# Minibinder mutations against a DUF3226 domain-containing protein

This site, on a DUF3226 domain-containing protein from Gammaproteobacteria, mixes aromatic and aliphatic side chains with charges, amides and exposed backbone. A binder has to cover the greasy parts while leaving the polar groups access to water or another hydrogen-bonding partner. All structures here, and all judgements of whether a mutation strengthens, weakens or preserves binding, are computed rather than measured.

Target sequence: MKDINNSKKIIFVEGDDDFHFLCNLLEIQGITDVFVEKINGKSKLKQALRAFKNIDSFDEKESIFIILDADTSFSDTERSIIATLRELQISSPSSHNEIAMNGNTKISFFIMPGKKNTQALERYMNT

Starting minibinder, 64 residues: DDPDRLRFDFESPTMRRFFGPPSPEAVGNFISLIRRIDEIPGAKLDRIEVEDEGDDYSVYVRPQ

Modelled complex:
């Protein structure tokens, strides 16, 4: 049985629609070794991460990925995630969709819908 | 058409909600999410095709 303790790769998502979308996306990509945890609202991120950091297996995680909706402000959401990780003494990427290392654990976050005027357009054209 | 590939239509309510109106930017952002998810778990991600019809965009993803 897959759960947050037994899985080494964790993705936090905000709500039910995000959870369904991500689980379908993971299935399509053939990704089976990831546990997806719902945080039930952007305001619950700090509480969820604090509880997660206290589990016995926290130091054994290979990756932690956080997906949130920007809602009204991409930059406010970005700053909030970075501040939350800093307060919990978890190494944070400096920006959306970058990877930082917290020990051997990869830390990243993605803020929907993505950045405006991003190099993602260039990647699309090259793919 | 490949019957095993899955279509993500950027006009759909779900895609519009998550990535905004259909645009090259929305497509790029979706692809960057897919690549990040693949990169973190380590899965292969060479099965993406983009259909650009000007005002409407679709991304097709082939399951592994």
């Amino acid at each position: 049985m897959k759960d947050i303790n037994n899985s080494k790769k964790i993705i936090f998502v905000e709500g039910d629609d995000d959870f369904h979308f991500l689980c379908n996306l993971l299935e399509i990509q053939g990704i089976t070794d990831v546990f997806v945890e719902k945080i039930n609202g952007k305001s619950k991120l700090k509480q969820a991460l604090r509880a997660f950091k206290n589990i016995d297996s926290f130091d054994e995680k290979e990756s932690i990925f956080i997906i949130l909706d920007a809602d009204t402000s991409f930059s406010d959401t970005e700053r909030s995630i970075i501040a939350t990780l800093r307060e919990l003494q978890i190494s944070s990427p400096s920006s959306h969709n970058e990877i930082a290392m917290n020990g051997n654990t990869k830390i990243s976050f993605f803020i929907m819908p993505g950045k405006k005027n991003t190099q993602a357009l260039e990647r699309y054209m090259n793919t | 058409d490949d019957p095993d590939r899955l279509r993500f239509d950027f006009e759909s309510p779900t895609m519009r909600r998550f990535f905004g109106p259909p645009s090259p930017e929305a497509v790029g952002n979706f692809i960057s999410l897919i690549r990040r998810i693949d990169e973190i778990p380590g899965a292969k991600l060479d099965r993406i095709e983009v259909e650009d019809e000007g005002d409407d965009y679709s991304v097709y993803v082939r399951p592994q």

Each mutant is made from the best design so far and compared with it, and a mutation carries forward only where stated. Mutations are always in the binder.

## p.Phe19Tyr

Binder Phe19, in helix 1, rests against target Phe21. The tyrosine mutant is predicted to perform worse than the best design so far. It cannot be placed reliably on the target, so its contacts are unknown. The added hydroxyl may be costly to bury in nonpolar surroundings.

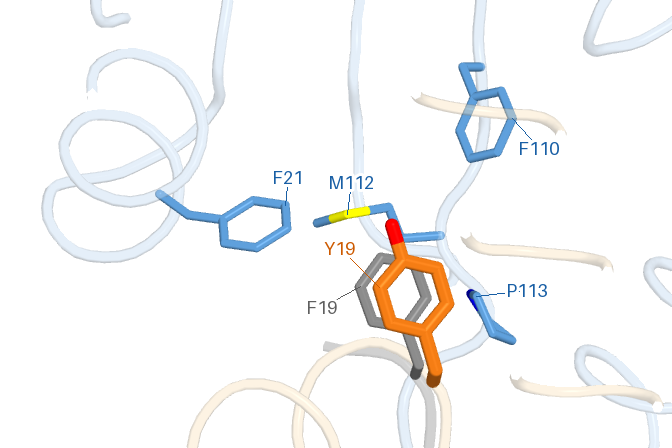
Binder p.Phe19Tyr, with the old side chain gray, the new one orange, and target Phe21, Phe110 and Met112 blue. Here and below, any dashes link polar atoms that lie close in one sampled model; the discussion ignores those that don't recur across predictions.

## p.Glu25Asp

Glu25, in binder helix 2, touches target Lys116 and hydrogen-bonds to the backbone of target Asn117. With the shorter aspartate, predicted binding holds steady. Asp25 keeps both contacts and adds hydrogen bonds to target Thr118. Other contacts come and go, perhaps cancelling any benefit.

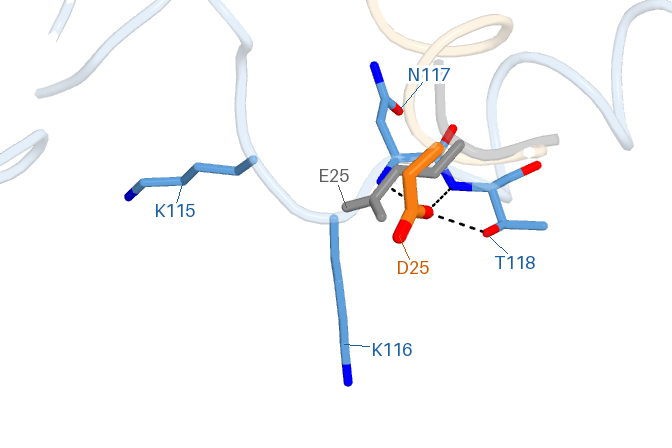
Binder p.Glu25Asp beside target Lys116, Asn117 and Thr118.

## p.Asp38Ser

Binder Asp38, in helix 2, has no consistent partner on the target at this stage. After mutation to serine, affinity is expected to match that of the best design so far. Ser38 hydrogen-bonds to target Gln29, which may do little more than replace a bond to water.

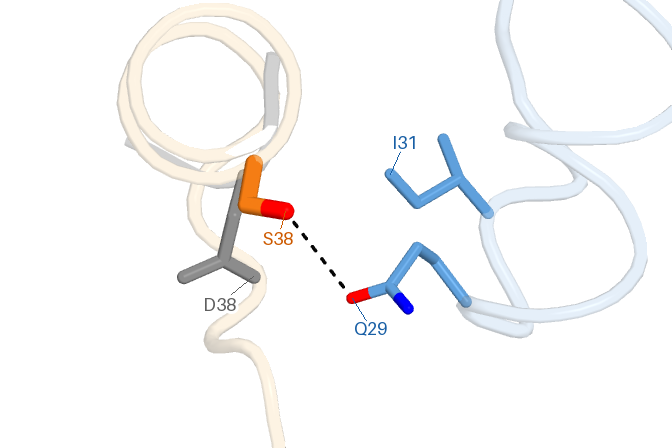
Binder p.Asp38Ser with target Gln29 and Ile31.

## p.Pro24Val

Pro24, early in binder helix 2, lies against target Leu121. The valine mutant is modelled as a roughly equivalent binder. Val24 reaches target Thr118 as well as Leu121, but binder Glu25 loses its bond to the backbone of target Asn117, plausibly an even trade.

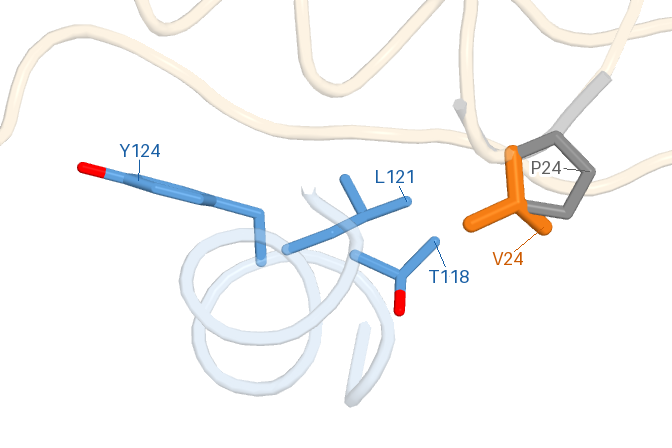
Binder p.Pro24Val near target Thr118, Leu121 and Tyr124.

## p.Leu33Gly

Binder Leu33 extends from helix 2 onto target Phe65 and Phe110. With glycine, the computed interface is far worse than that of the best design so far. No dependable bound arrangement emerges. Removing the side chain probably uncovers the aromatic rings, and glycine may also loosen the helix.

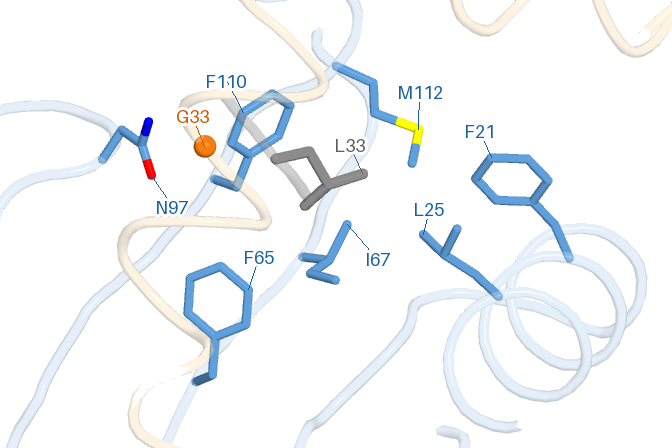
The p.Leu33Gly mutant laid onto the earlier design's pose, with target Phe21, Leu25, Phe65 and Phe110.

## p.Arg17Met

Arg17, in binder helix 1, leans on target Asp17 and forms a salt bridge with it. Methionine here is predicted to hinder binding. The mutant's position on the target is uncertain, but a neutral side chain cannot keep the charge pair, which could account for the loss.

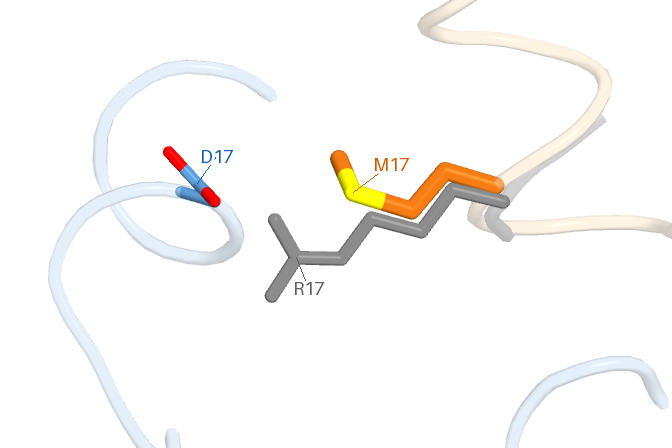
Binder p.Arg17Met and target Asp17.

## p.Pro41Thr

At the end of binder helix 2, Pro41 touches target Ile31 and Val34, and its backbone hydrogen-bonds to target Lys9. The threonine mutant is predicted to outperform the best design so far, and the mutation carries forward.

Thr41 keeps the Lys9 and Val34 contacts. Elsewhere, binder Phe19 reaches target Met112, binder Ser32 bonds to target Asn97, and the backbone of binder Glu39 bonds to target Lys106, while binder Arg17 and Glu25 give up some contact. Proline constrains the backbone and lacks an amide hydrogen, so replacing it may let the helix settle more favorably.

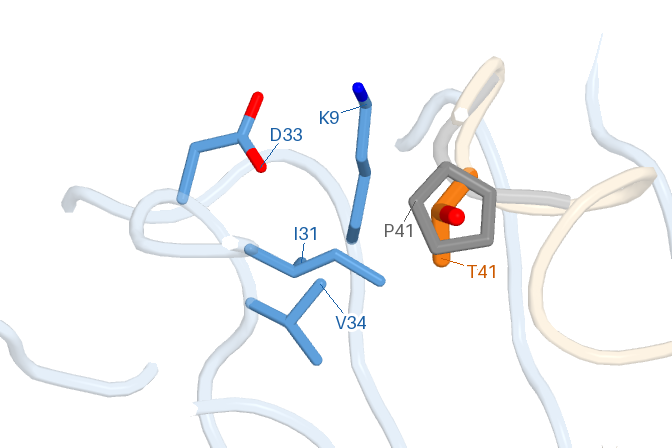
Binder p.Pro41Thr among target Lys9, Ile31 and Val34.

## p.Val50Ala

Val50, in binder strand 2, meets target Tyr124. With alanine, predicted binding is essentially unchanged. The smaller residue has no lasting target contact, which suggests that this contact is dispensable, although a new one between binder Phe19 and target Phe110 may compensate.

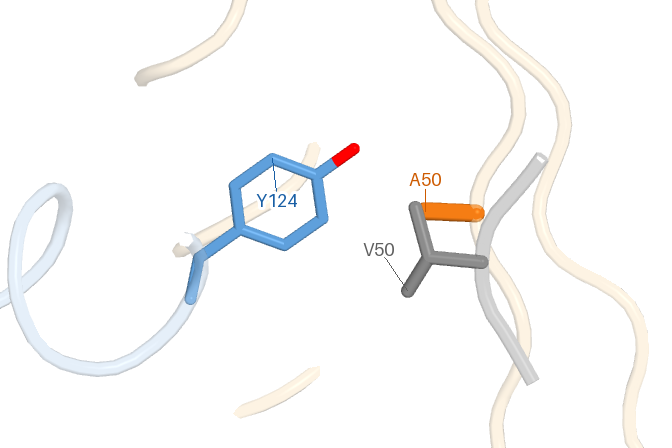
Binder p.Val50Ala with target Tyr124.

## p.Glu39Pro

Binder Glu39, in helix 2, lies against target Ile99 and bonds through its backbone to target Lys106. After mutation to proline, the binder is expected to lose affinity. Pro39 holds neither contact, the binder shifts, and its Arg17 switches salt-bridge partner from target Asp17 to Asp18. Proline probably distorts this turn of the helix.

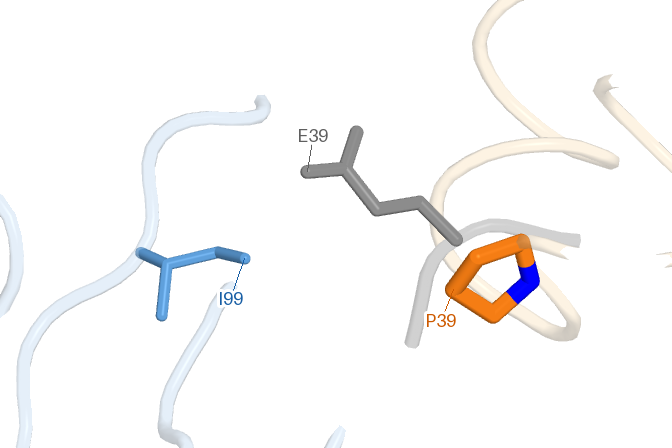
Binder p.Glu39Pro beside target Ile99.

## p.Arg36Asp

Arg36, in binder helix 2, touches target Phe65, Asn97 and Ile99, hydrogen-bonding to the side chain and backbone of Asn97. The aspartate mutant is modelled as binding about as well as the best design so far. Asp36 loses Ile99 and the backbone bond but retains the rest, which may be why the charge reversal is tolerated.

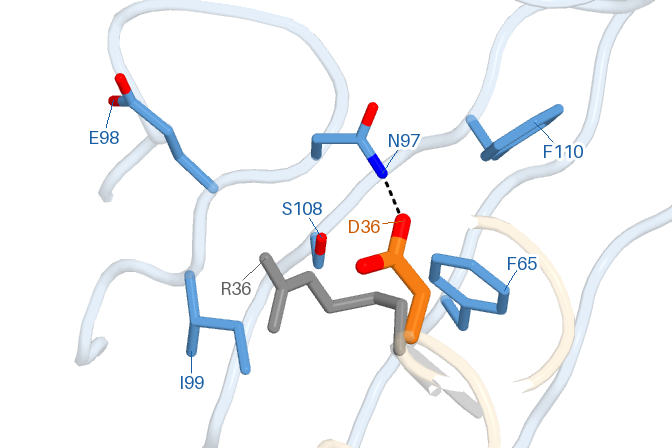
Binder p.Arg36Asp with target Phe65, Asn97 and Ile99.

## p.Asp46Ser

Asp46 sits in a binder loop and makes no persistent target contact. With serine, predicted binding is greatly improved, and the mutation is kept alongside p.Pro41Thr.

Ser46 hydrogen-bonds to target Gln29. Binder Phe8 and Met15 now meet target Phe21 as binder Thr14 leaves it, and binder Phe19 trades target Met112 for Phe110. A small neutral hydroxyl may approach the target more easily than a strongly hydrated carboxylate, allowing better seating overall.

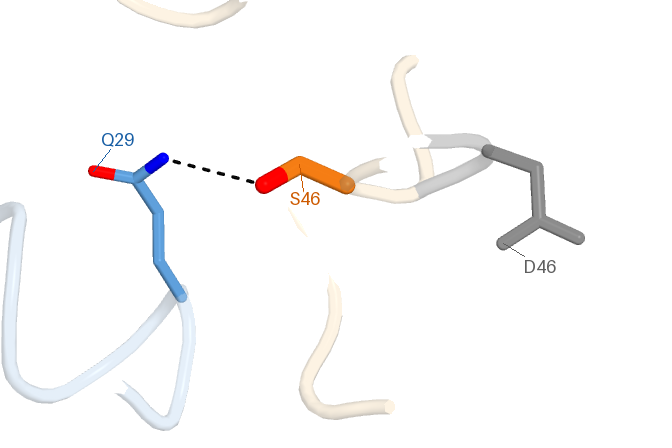
Binder p.Asp46Ser near target Gln29, with the old binder laid onto the new pose.

## p.Val27Glu

Binder Val27, in helix 2, has no regular contact with the target. Glutamate gives a much poorer computed interface than the best design so far. Glu27 only grazes target Ala120, so the contacts do not explain the drop. A charge in a partly sheltered position is one possible cause.

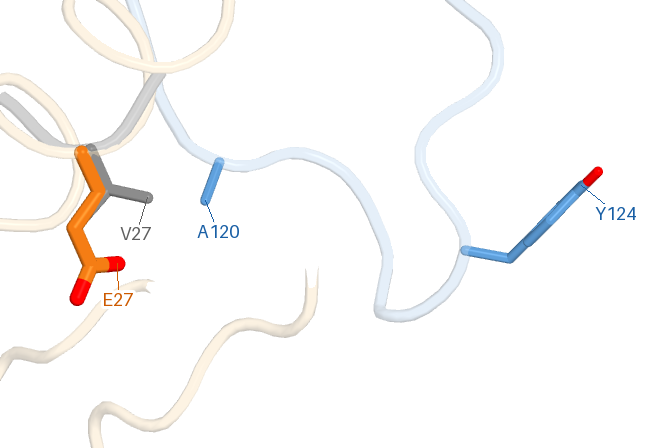
Binder p.Val27Glu with target Ala120 and Tyr124.

## p.Phe19Gln

In the best design so far, Phe19 of helix 1 contacts target Phe21 and Phe110. Glutamine is predicted to hinder binding severely. Gln19 holds neither ring, and binder Phe8, Met15 and Phe18 also lose contacts, though others form elsewhere. Together with the tyrosine mutant, this suggests that the position needs a wholly nonpolar side chain.

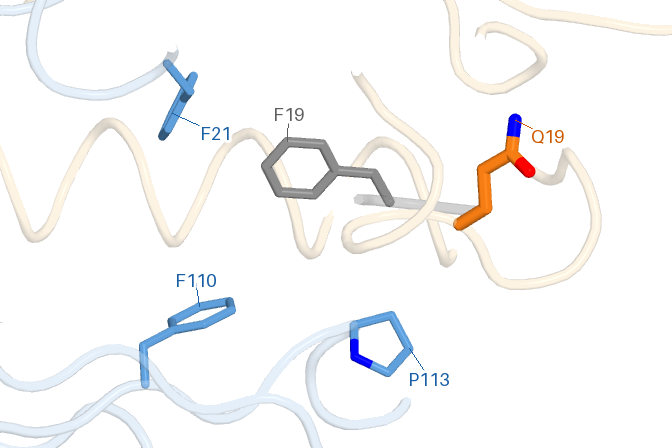
Binder p.Phe19Gln among target Phe21, Phe110 and Pro113.

## p.Gly28Asp

Gly28, in binder helix 2, just brushes target Ala120. The aspartate mutant is predicted to perform far worse. Asp28 finds no stable partner, and binder Asn29, Phe30 and Asp38 lose contacts with target Lys115, Leu25 and Gln29, respectively. There may be too little room for a charged side chain without displacing the helix.

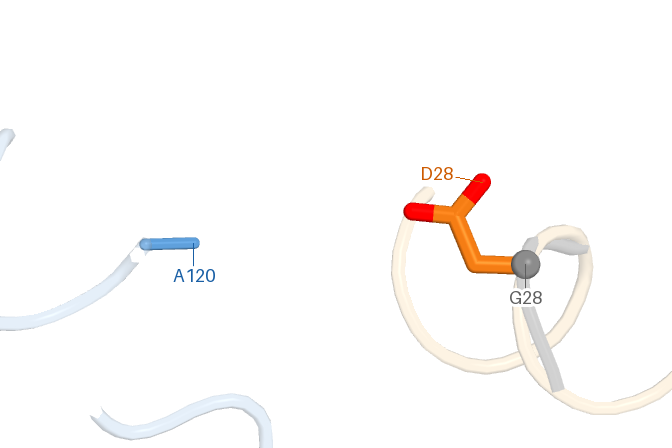
Binder p.Gly28Asp beside target Ala120.

## p.Leu6His

Leu6, in binder strand 1, rests on target Ile28. With histidine, predicted binding improves, and the mutation carries forward. His6 still touches Ile28, binder Phe8 now joins it, and binder Ile34 reaches target Gln29. Binder Pro63 leaves Ile28, and binder Glu25 loses its bond to target Asn117. The flat, polar ring may suit this edge while letting its neighbors fit more closely.

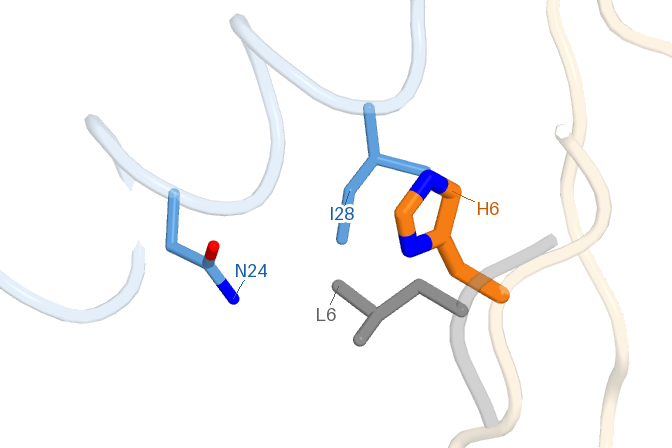
Binder p.Leu6His with target Asn24 and Ile28.

## p.Ile40Gln

Binder Ile40, in helix 2, touches target Ser63, Phe65, Lys106, Ile107 and Ser108, and its backbone bonds to Ser63. After mutation to glutamine, expected affinity is level with the best design so far. Gln40 covers fewer residues but adds hydrogen bonds to target Ser63 and the backbones of target Ile64 and Lys106. These bonds may just repay the lost packing and the cost of burying an amide.

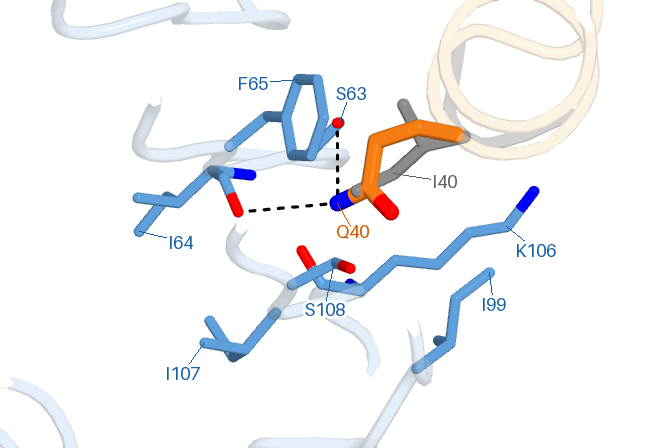
Binder p.Ile40Gln among target Ser63, Ile64, Phe65 and Lys106.

## p.Leu6His, p.Pro41Thr and p.Asp46Ser together

The best design overall carries these three mutations and is predicted to bind far better than the starting design, with a confidently modelled interface.

Final sequence: DDPDRHRFDFESPTMRRFFGPPSPEAVGNFISLIRRIDEITGAKLSRIEVEDEGDDYSVYVRPQ

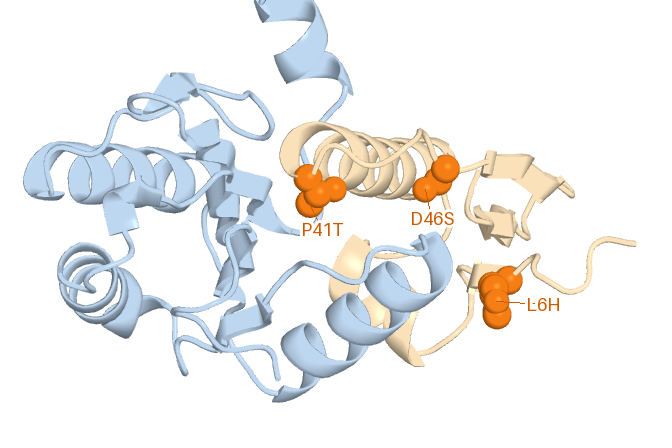
The final complex, with the target pale blue, the binder pale orange, and side chains that differ from the start as orange spheres.

## What this target wants from a binder

The predictions favor a nonpolar center, with binder Phe19 on target Phe21, Phe110 and Met112, and binder Leu33 on target Phe65 and Phe110. Binder Phe8, Phe18, Phe30, Ile34 and Ile37 extend this surface, although no mutant tests them.

Around that center, they favor arginine at binder position 17 facing target Asp17 and Asp18, serine at 46 bonding to target Gln29, histidine at 6 against target Ile28, and threonine over proline at 41. Binder positions 24, 25, 36, 38, 40 and 50 each tolerate the one alternative tried, and extra hydrogen bonds at 25, 38 or 40 bring no clear predicted gain.

The predictions argue against polar groups at binder position 19, glycine at 33, methionine in place of the charge at 17, proline at 39, and acidic side chains at 27 or 28, even though the original residues at those last two positions make little direct contact with the target.